Mutating an antibody Fv against a Clostridium conserved domain protein

The target, a conserved domain protein from Clostridium: MKNKLKKLRLQFGLTQGELAQKLKVARPTISNIEREIYTPSGSLMIRIANFFGKPAEQIFFEDSVMQEEQKII

The starting antibody Fv: VH: QVQLVQSGAEVKKPGASVKVSCKGSGYSLLNDLLHWVRQAPGQRLEWIGEITAKIRVDKYNQKFKGRVTLTVDISASTAYMELSSLRSEDTAVYYCARVPLYSDKSAFIWGQGTLVTVSS VL: DVVMTQSPLSLPVTPGEPASISCRSSQSLLSSDNGDTLNWYLQKPGQSPQLLIYGISNRASGVPDRFSGSGSGTDFTLKISRVEAEDVGVYYCMQKYDGLYTFGQGTKVEIK

Modelled complex:
């Protein structure tokens, strides 16, 4: 699943380990989401969205077509 | 125009504490990564720590752990750095600096600096 | 702990001539997972530092094209193709590594 998690995390000054600690997940979970290897559960996507103060649909995208729509934010 | 305005110079005795303020003008500090950096006379810049109020994260250069506390008062639009157990080698200009949240650039925007002198 | 070493520490220059400042880190910039990078700052006399180069080679807004940054791994260079009088001050490299920040000693550039 395509996402902007790495971009947001770095904009907030966080390492993968620091974000993992705040979200109460393992560091590899953050790494695998950012590498687009792992698709987070709906509840994890909501927790991530709430943490950054952004709607989940502005962070997570189903397909490469969705990248053009990110620019309108 | 966003500006960081710091409190005035201070003179302290060894063993005391100092609390330097940094006021954000024209915006909320909730929208910042706030850094503190110091520069002793004729010495390099030295990073002290970072606070991100929006997510309630603070982190520190290990050299200062146990002696420094970073806080933000959002309602006053003011950040604070408190350094305890002062020694003569803590004499320096102390800067606050910001990086706006959601920015694609990691560029420090610096306050004017606050001279702290520690002398007997 | 990251150790940043700048060379030279003092650099007297003649206006119009090139200048080169090196910065060496004890920690290599091989991974971008945590946004590890290297920036250059200029501190002019009596002023706060100002950003010159970010992300090794990108000029900040308003920085003249006579300034360029390069390097990789542990070795980084700031070049000034033709030094001007307004370029005097102390130049610092800064490494962000694993979410922490370390500055070099500074290089004082002055007109001889």
């Amino acid at each position: 699943m395509k996402n902007k998690l790495k971009k947001l995390r770095l904009q907030f000054g966080l390492t993968q380990g620091e974000l993992a600690q705040k979200l109460k997940v393992a560091r590899p979970t953050i790494s695998n989401i950012e590498r687009e290897i792992y698709t987070p559960s709906g509840s994890l996507m909501i927790r991530i969205a709430n943490f950054f103060g952004k709607p989940a649909e502005q962070i997570f995208f189903e397909d490469s077509v969705m990248q053009e729509e990110q620019k309108i934010i | 125009q966003v500006q960081l305005v710091q409190s005035g110079a201070e003179v302290k005795k060894p063993g005391a504490s100092v609390k330097v303020s940094c006021k954000g003008s024209g915006y909320s500090l909730l929208n910042d990564l706030l850094h503190w950096v110091r520069q002793a006379p004729g010495q390099r810049l030295e990073w002290i720590g970072e606070i991100t109020a929006k997510i309630r994260v603070d982190k520190y250069n290990q050299k200062f752990k146990g002696r420094v506390t970073l806080t933000v008062d959002i309602s006053a639009s003011t950040a604070y750095m408190e350094l305890s157990s002062l020694r003569s080698e803590d004499t320096a200009v102390y800067y606050c600096a910001r990086v706006p949240l959601y920015s694609d650039k990691s560029a420090f925007i610096w306050g004017q600096g606050t001279l702290v002198t520690v002398s007997s | 702990d990251v150790v940043m070493t700048q060379s030279p520490l003092s650099l007297p220059v003649t206006p119009g001539e090139p200048a080169s400042i090196s910065c060496r880190s004890s920690q290599s910039l091989l991974s971008s997972d945590n946004g590890d990078t290297l920036n250059w700052y200029l501190q002019k006399p009596g002023q706060s530092p100002q950003l010159l180069i970010y992300g090794i080679s990108n000029r900040a807004s308003g920085v003249p094209d006579r300034f360029s940054g390069s390097g990789s791994g542990t070795d980084f260079t700031l070049k000034i193709s033709r030094v001007e009088a307004e370029d005097v001050g102390v130049y610092y490299c800064m490494q962000k590594y694993d979410g922490l920040y370390t500055f070099g000693q500074g290089t004082k550039v002055e007109i001889k």

The site centres on target Phe12, at the end of a helix, and the Gly13, Leu14 and Thr15 loop that follows. The heavy-chain loops surround Phe12 and reach toward target Glu18 and Phe51, while light-chain CDR-L1 meets a polar flank formed by target Lys6, Arg9 and Gln16. Residues are numbered sequentially along each chain, not by an antibody scheme.

All structures and outcomes here are computed predictions, untested by experiment. Each candidate is made from and compared with the reference, the best design so far.

Does heavy-chain Leu101Phe + light-chain Asp98Ser rate as positive, negative or null for affinity?

Result: Negative, by prediction. Heavy-chain Leu101 in CDR-H3 rests against target Phe12, whereas phenylalanine lies against target Leu10, Gln11 and Gly13. Neighbouring heavy-chain Tyr102 loses its packing with target Leu8 and Phe12, and the CDR-H2 contacts rearrange. Light-chain position 98 only grazes target Thr15 either way. The larger ring may disturb the fit around Phe12, but the mutations are not tested separately.

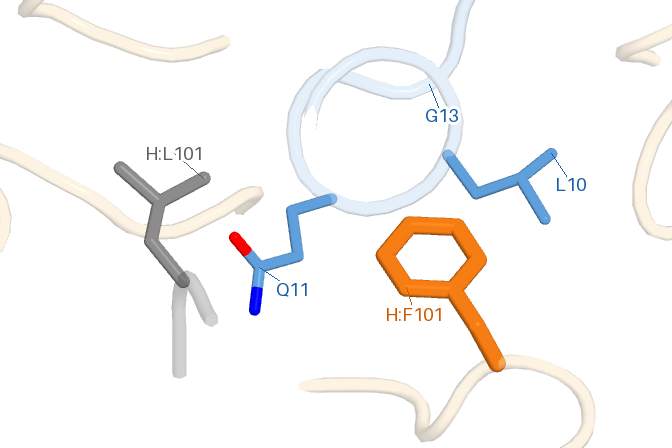
Heavy-chain Leu101Phe near target Leu10, Gln11 and Gly13, with the old binder laid onto the new pose, the old side chain gray, the new one orange and target residues blue. Only one of the repeated predictions is pictured each time, with dashes for its possible hydrogen bonds; the description keeps to bonds found in a majority of the models.

Would light-chain Asn34Asp count as an affinity-maturing mutation?

Result: No, predicted affinity erodes sharply. This CDR-L1 asparagine hydrogen-bonds to target Arg9 and the backbone of Gln16, and sits against Thr15. The candidate has no reliably modelled binding position. Aspartate is similar in size but cannot donate a hydrogen bond, so the amide may matter more than a negative charge near the arginine.

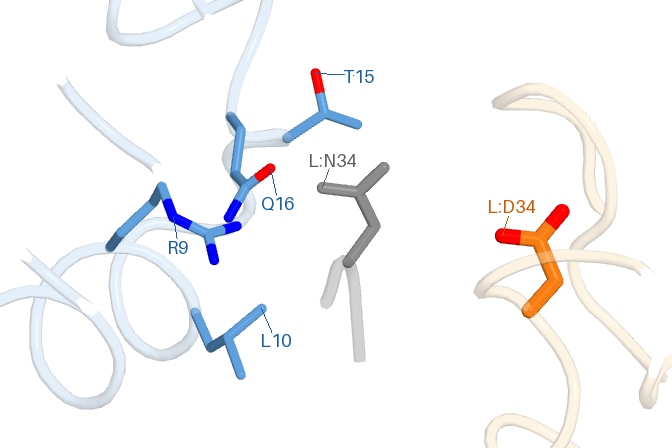
Light-chain Asn34Asp laid onto the reference pose, with target Arg9, Leu10, Thr15 and Gln16.

Would heavy-chain Arg56Asp strengthen the antibody's grip on the target?

Result: No, modelled binding stays roughly where it was. The CDR-H2 arginine only brushes target Lys22. With aspartate, a backbone hydrogen bond to that lysine appears, and heavy-chain Lys59 settles against target Glu18. These added contacts bring no clear advantage, and the reference is unchanged.

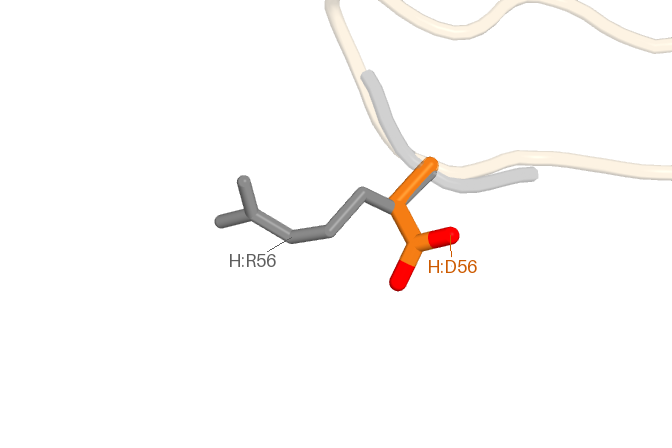
Heavy-chain Arg56Asp, with no target residue near enough to draw.

Is light-chain Asp98Leu positive, negative or null for affinity?

Result: Negative, as computed. This CDR-L3 aspartate makes only glancing contact with target Thr15, yet the leucine candidate cannot be placed with confidence. So slight a contact does not explain the loss.

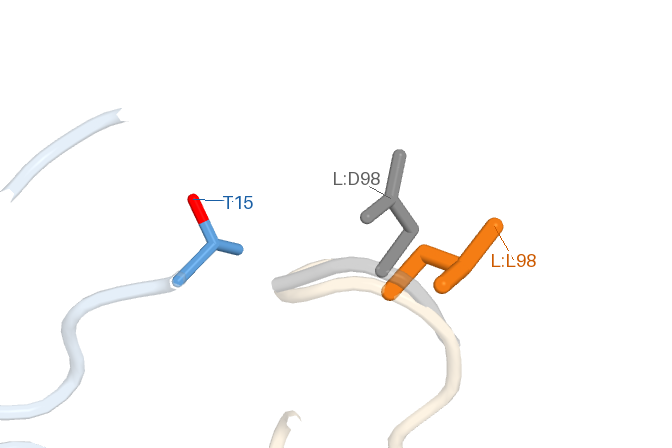
Light-chain Asp98Leu beside target Thr15.

Would heavy-chain Arg56Lys + light-chain Gly99Ala mature affinity?

Result: No, affinity is expected to fall steeply. Both original residues are peripheral, the arginine skimming target Lys22 and the glycine target Thr15, and the candidate's pose is uncertain. Lysine preserves the charge, while alanine could restrict a CDR-L3 turn that needs glycine, but neither mutation can be blamed alone.

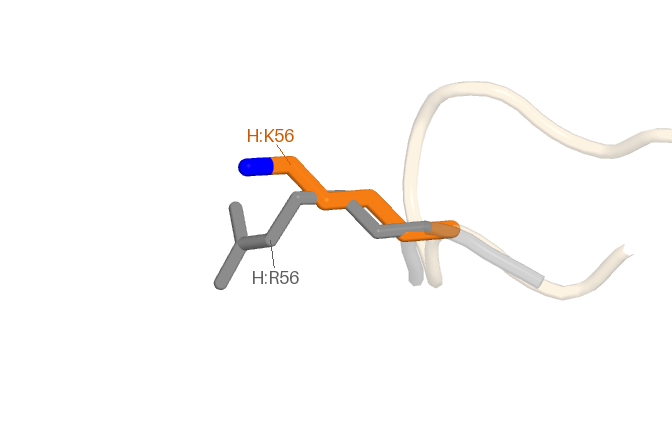
Heavy-chain Arg56Lys laid onto the reference pose, with no target residue near enough to draw.

Would heavy-chain Leu101Arg tighten the hold on the target?

Result: No, the predicted hold weakens. Leucine offers target Phe12 a compact nonpolar surface, and with arginine no dependable pose emerges. Since the candidate carrying phenylalanine here also fares worse, this position may prefer a modest aliphatic side chain to a charged or bulkier one.

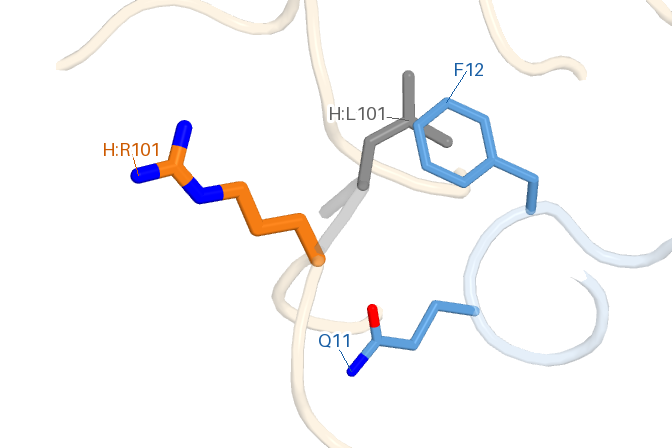
Heavy-chain Leu101Arg with target Gln11 and Phe12.

How does heavy-chain Ser103Lys rate for affinity: positive, negative or null?

Result: Strongly negative, in the prediction. The CDR-H3 serine scarcely reaches target Gln11, and the lysine candidate has no trustworthy pose. A long cationic side chain might disturb the loop or be repelled by the target's lysine-rich helix, though the contacts do not settle this.

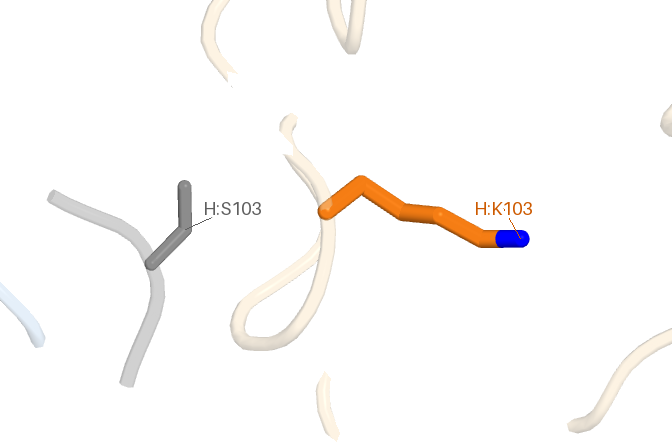
Heavy-chain Ser103Lys laid onto the reference pose, with no target residue close enough to show.

Is light-chain Gly35Arg an affinity-maturing mutation?

Result: No, computed affinity drops greatly. The glycine lightly touches target Leu10 and directly follows the hydrogen-bonding stretch of CDR-L1. Where the candidate would sit is unclear. Arginine may crowd this spot or alter the loop shape that presents light-chain Asn34.

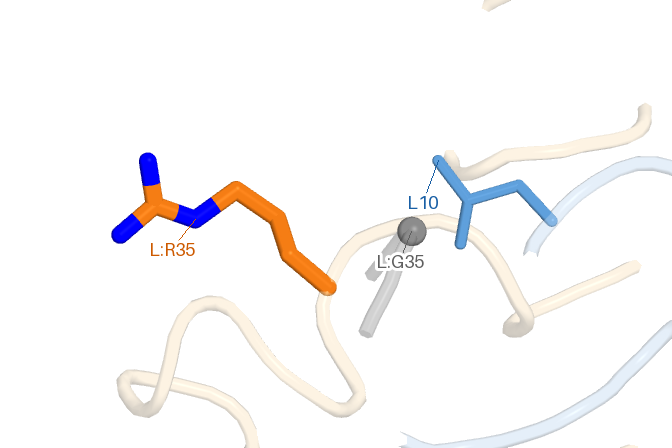
Light-chain Gly35Arg beside target Leu10.

Would heavy-chain Ile55Leu + light-chain Gly99Gln strengthen the grip?

Result: No, the modelled grip is far weaker. The CDR-H2 isoleucine nestles among target Phe12, Leu14 and Phe51, while the glycine grazes target Thr15. No reliable pose shows what replaces these contacts. Leucine's different branching could spoil the hydrophobic fit. However, both candidates that replace light-chain Gly99 do very badly, so losing the glycine is also a plausible cause.

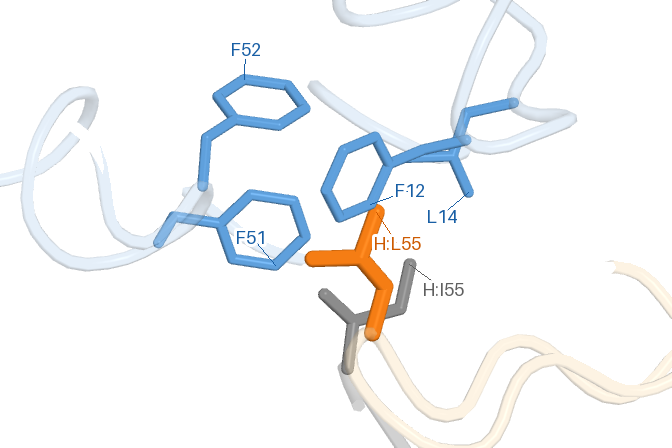
Heavy-chain Ile55Leu laid onto the reference pose, with target Phe12, Leu14, Phe51 and Phe52.

Does heavy-chain Leu33Arg rate as positive, negative or null for affinity?

Result: Positive, by prediction, and this candidate becomes the reference. The CDR-H1 leucine contacts target Phe12, and arginine keeps that contact while extending to Gly13. Heavy-chain Lys59 gains packing against target Glu18. In exchange, heavy-chain Tyr102 loses its hydrogen bond to the target Phe52 backbone, and heavy-chain Asp104 its salt bridge to target Lys7. Arginine's long hydrocarbon stem may cover the end of the helix better, outweighing those losses.

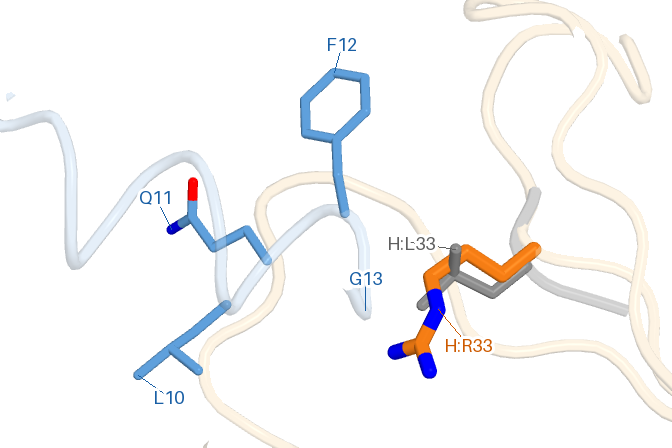
Heavy-chain Leu33Arg with target Leu10, Gln11, Phe12 and Gly13.

Would heavy-chain Lys59Thr be considered affinity-maturing?

Result: No, it erodes predicted affinity. The CDR-H2 lysine lies against target Glu18, forms a salt bridge with it and hydrogen-bonds to the target Gly13 backbone. Threonine hardly reaches Glu18, which suggests that length and positive charge are useful here.

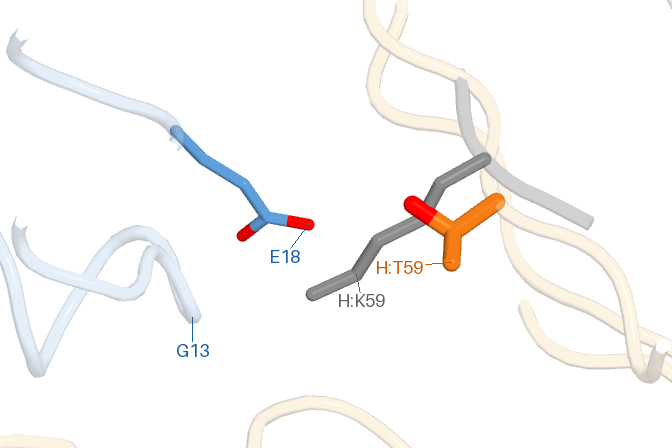
Heavy-chain Lys59Thr with target Gly13 and Glu18.

Would heavy-chain Lys59Tyr + light-chain Asp33His give a firmer hold?

Result: No, binding is expected to be much weaker. In the reference, the lysine pairs with target Glu18. The aspartate pairs with target Lys6, touches Gln16 and makes a backbone hydrogen bond to Arg9. The candidate cannot be positioned reliably. Removing complementary charges on both sides of the site could be responsible, as could the bulk of either new ring.

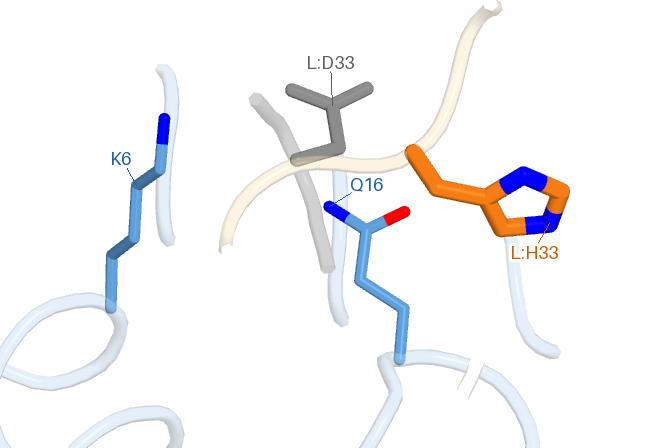
Light-chain Asp33His laid onto the reference pose, with target Lys6 and Gln16.

Is heavy-chain Arg33Tyr positive, negative or null for affinity?

Result: Strongly negative, as computed. Arginine lies across target Phe12 and Gly13, whereas tyrosine yields no convincing pose. An aromatic partner for Phe12 might look attractive, but with leucine tolerated and arginine preferred, this space seems to suit a flexible chain better than a broad, rigid ring.

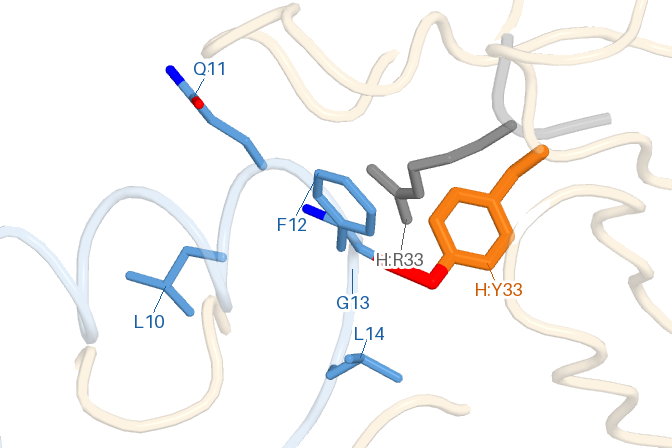
Heavy-chain Arg33Tyr with target Leu10 through Leu14.

Would heavy-chain Arg56Asp + heavy-chain Ser103Thr mature affinity?

Result: Yes, predicted affinity improves, and both mutations join Leu33Arg in the reference. Heavy-chain Arg56 has no stable target contact at this stage, while aspartate brings a backbone hydrogen bond to target Lys22 and a charge that may suit it better. Threonine, like serine, only brushes target Gln11. Heavy-chain Tyr102 regains its hydrogen bond to the target Phe52 backbone and gives up a backbone hydrogen bond to Gln11. Arg56Asp alone is neutral in the starting design, so the gain could come from threonine, the combination or the presence of heavy-chain Arg33.

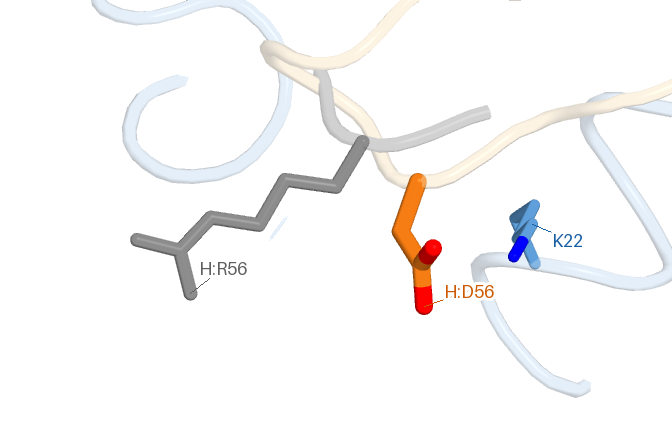
Heavy-chain Arg56Asp beside target Lys22.

Would heavy-chain Val57Phe strengthen the grip on the target?

Result: Yes, modelled binding strengthens, and the mutation is carried into the reference. The CDR-H2 valine contacts target Leu14 and Lys22, and phenylalanine also reaches Glu18. Heavy-chain Ile55 gains a backbone hydrogen bond to target Lys22, while heavy-chain Lys59 loses its bond to target Gly13. The ring probably covers more of the nonpolar surface formed by Leu14 and the stems of Glu18 and Lys22.

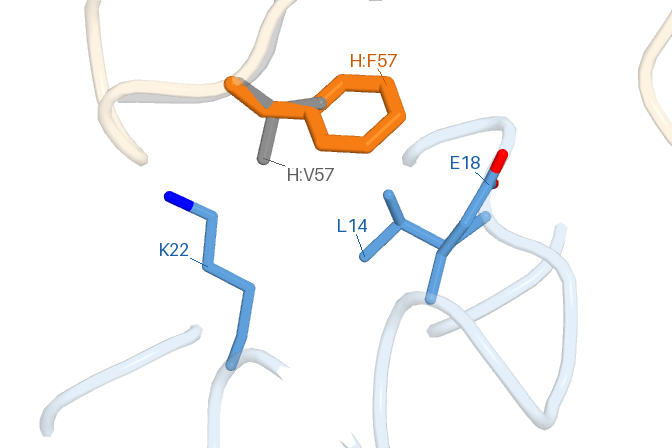
Heavy-chain Val57Phe with target Leu14, Glu18 and Lys22.

How does light-chain Asp33Thr rate for affinity: positive, negative or null?

Result: About null, by prediction, so the reference stands. Threonine gives up the salt bridge to target Lys6, keeps the backbone hydrogen bond to Arg9 and adds packing against Gln16. Either the salt bridge contributes little or the new packing may compensate for it.

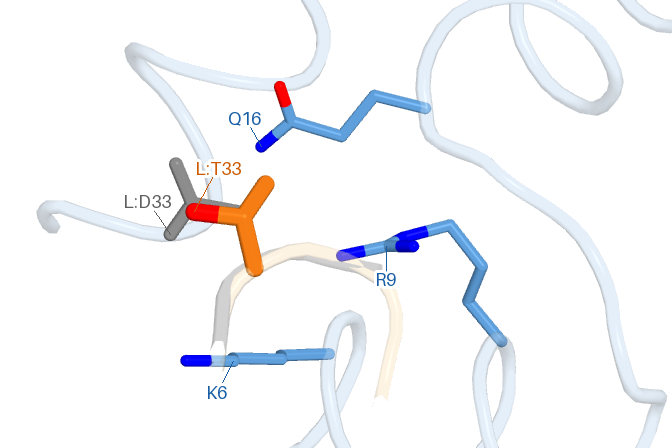
Light-chain Asp33Thr with target Lys6, Arg9 and Gln16.

The best design overall carries heavy-chain Leu33Arg + Arg56Asp + Val57Phe + Ser103Thr, with the light chain unchanged. It is predicted to bind far better than the starting design, and its interface is modelled with confidence.

Its sequence: VH: QVQLVQSGAEVKKPGASVKVSCKGSGYSLLNDRLHWVRQAPGQRLEWIGEITAKIDFDKYNQKFKGRVTLTVDISASTAYMELSSLRSEDTAVYYCARVPLYTDKSAFIWGQGTLVTVSS VL: DVVMTQSPLSLPVTPGEPASISCRSSQSLLSSDNGDTLNWYLQKPGQSPQLLIYGISNRASGVPDRFSGSGSGTDFTLKISRVEAEDVGVYYCMQKYDGLYTFGQGTKVEIK

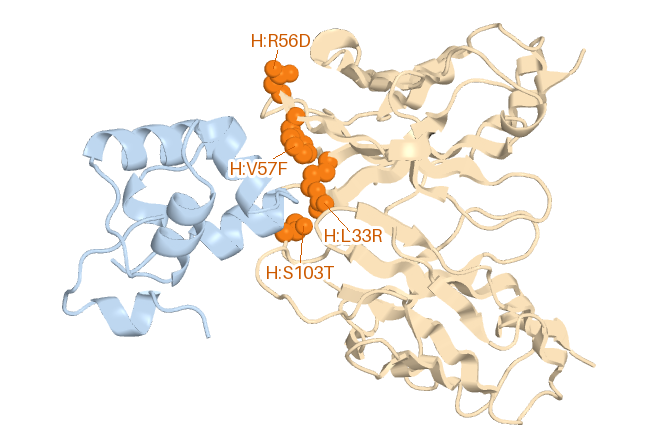
The whole final complex, with the target pale blue, the antibody pale orange and the side chains that differ from the start as orange spheres.

The predictions favor a binder that encloses target Phe12 with heavy-chain Arg33, Lys54, Ile55, Leu101 and Tyr102, using a long, flexible side chain at 33 and a compact aliphatic one at 101. Toward target Leu14, Glu18 and Lys22, they favor an aromatic ring at heavy-chain 57 and a long, positive side chain at 59. Heavy-chain Asp56 and Thr103 are supported as a pair. On the polar flank, light-chain Ser32, Asp33 and Asn34 supply hydrogen bonds, with the amide preferred at 34 and threonine tolerated at 33.

The predictions disfavor tyrosine at heavy-chain 33, threonine at 59, arginine at 101 and lysine at 103. In the light chain they argue against aspartate at 34 and for keeping Gly35, Asp98 and, on the evidence of paired mutations only, Gly99, even though those positions make little contact with the target.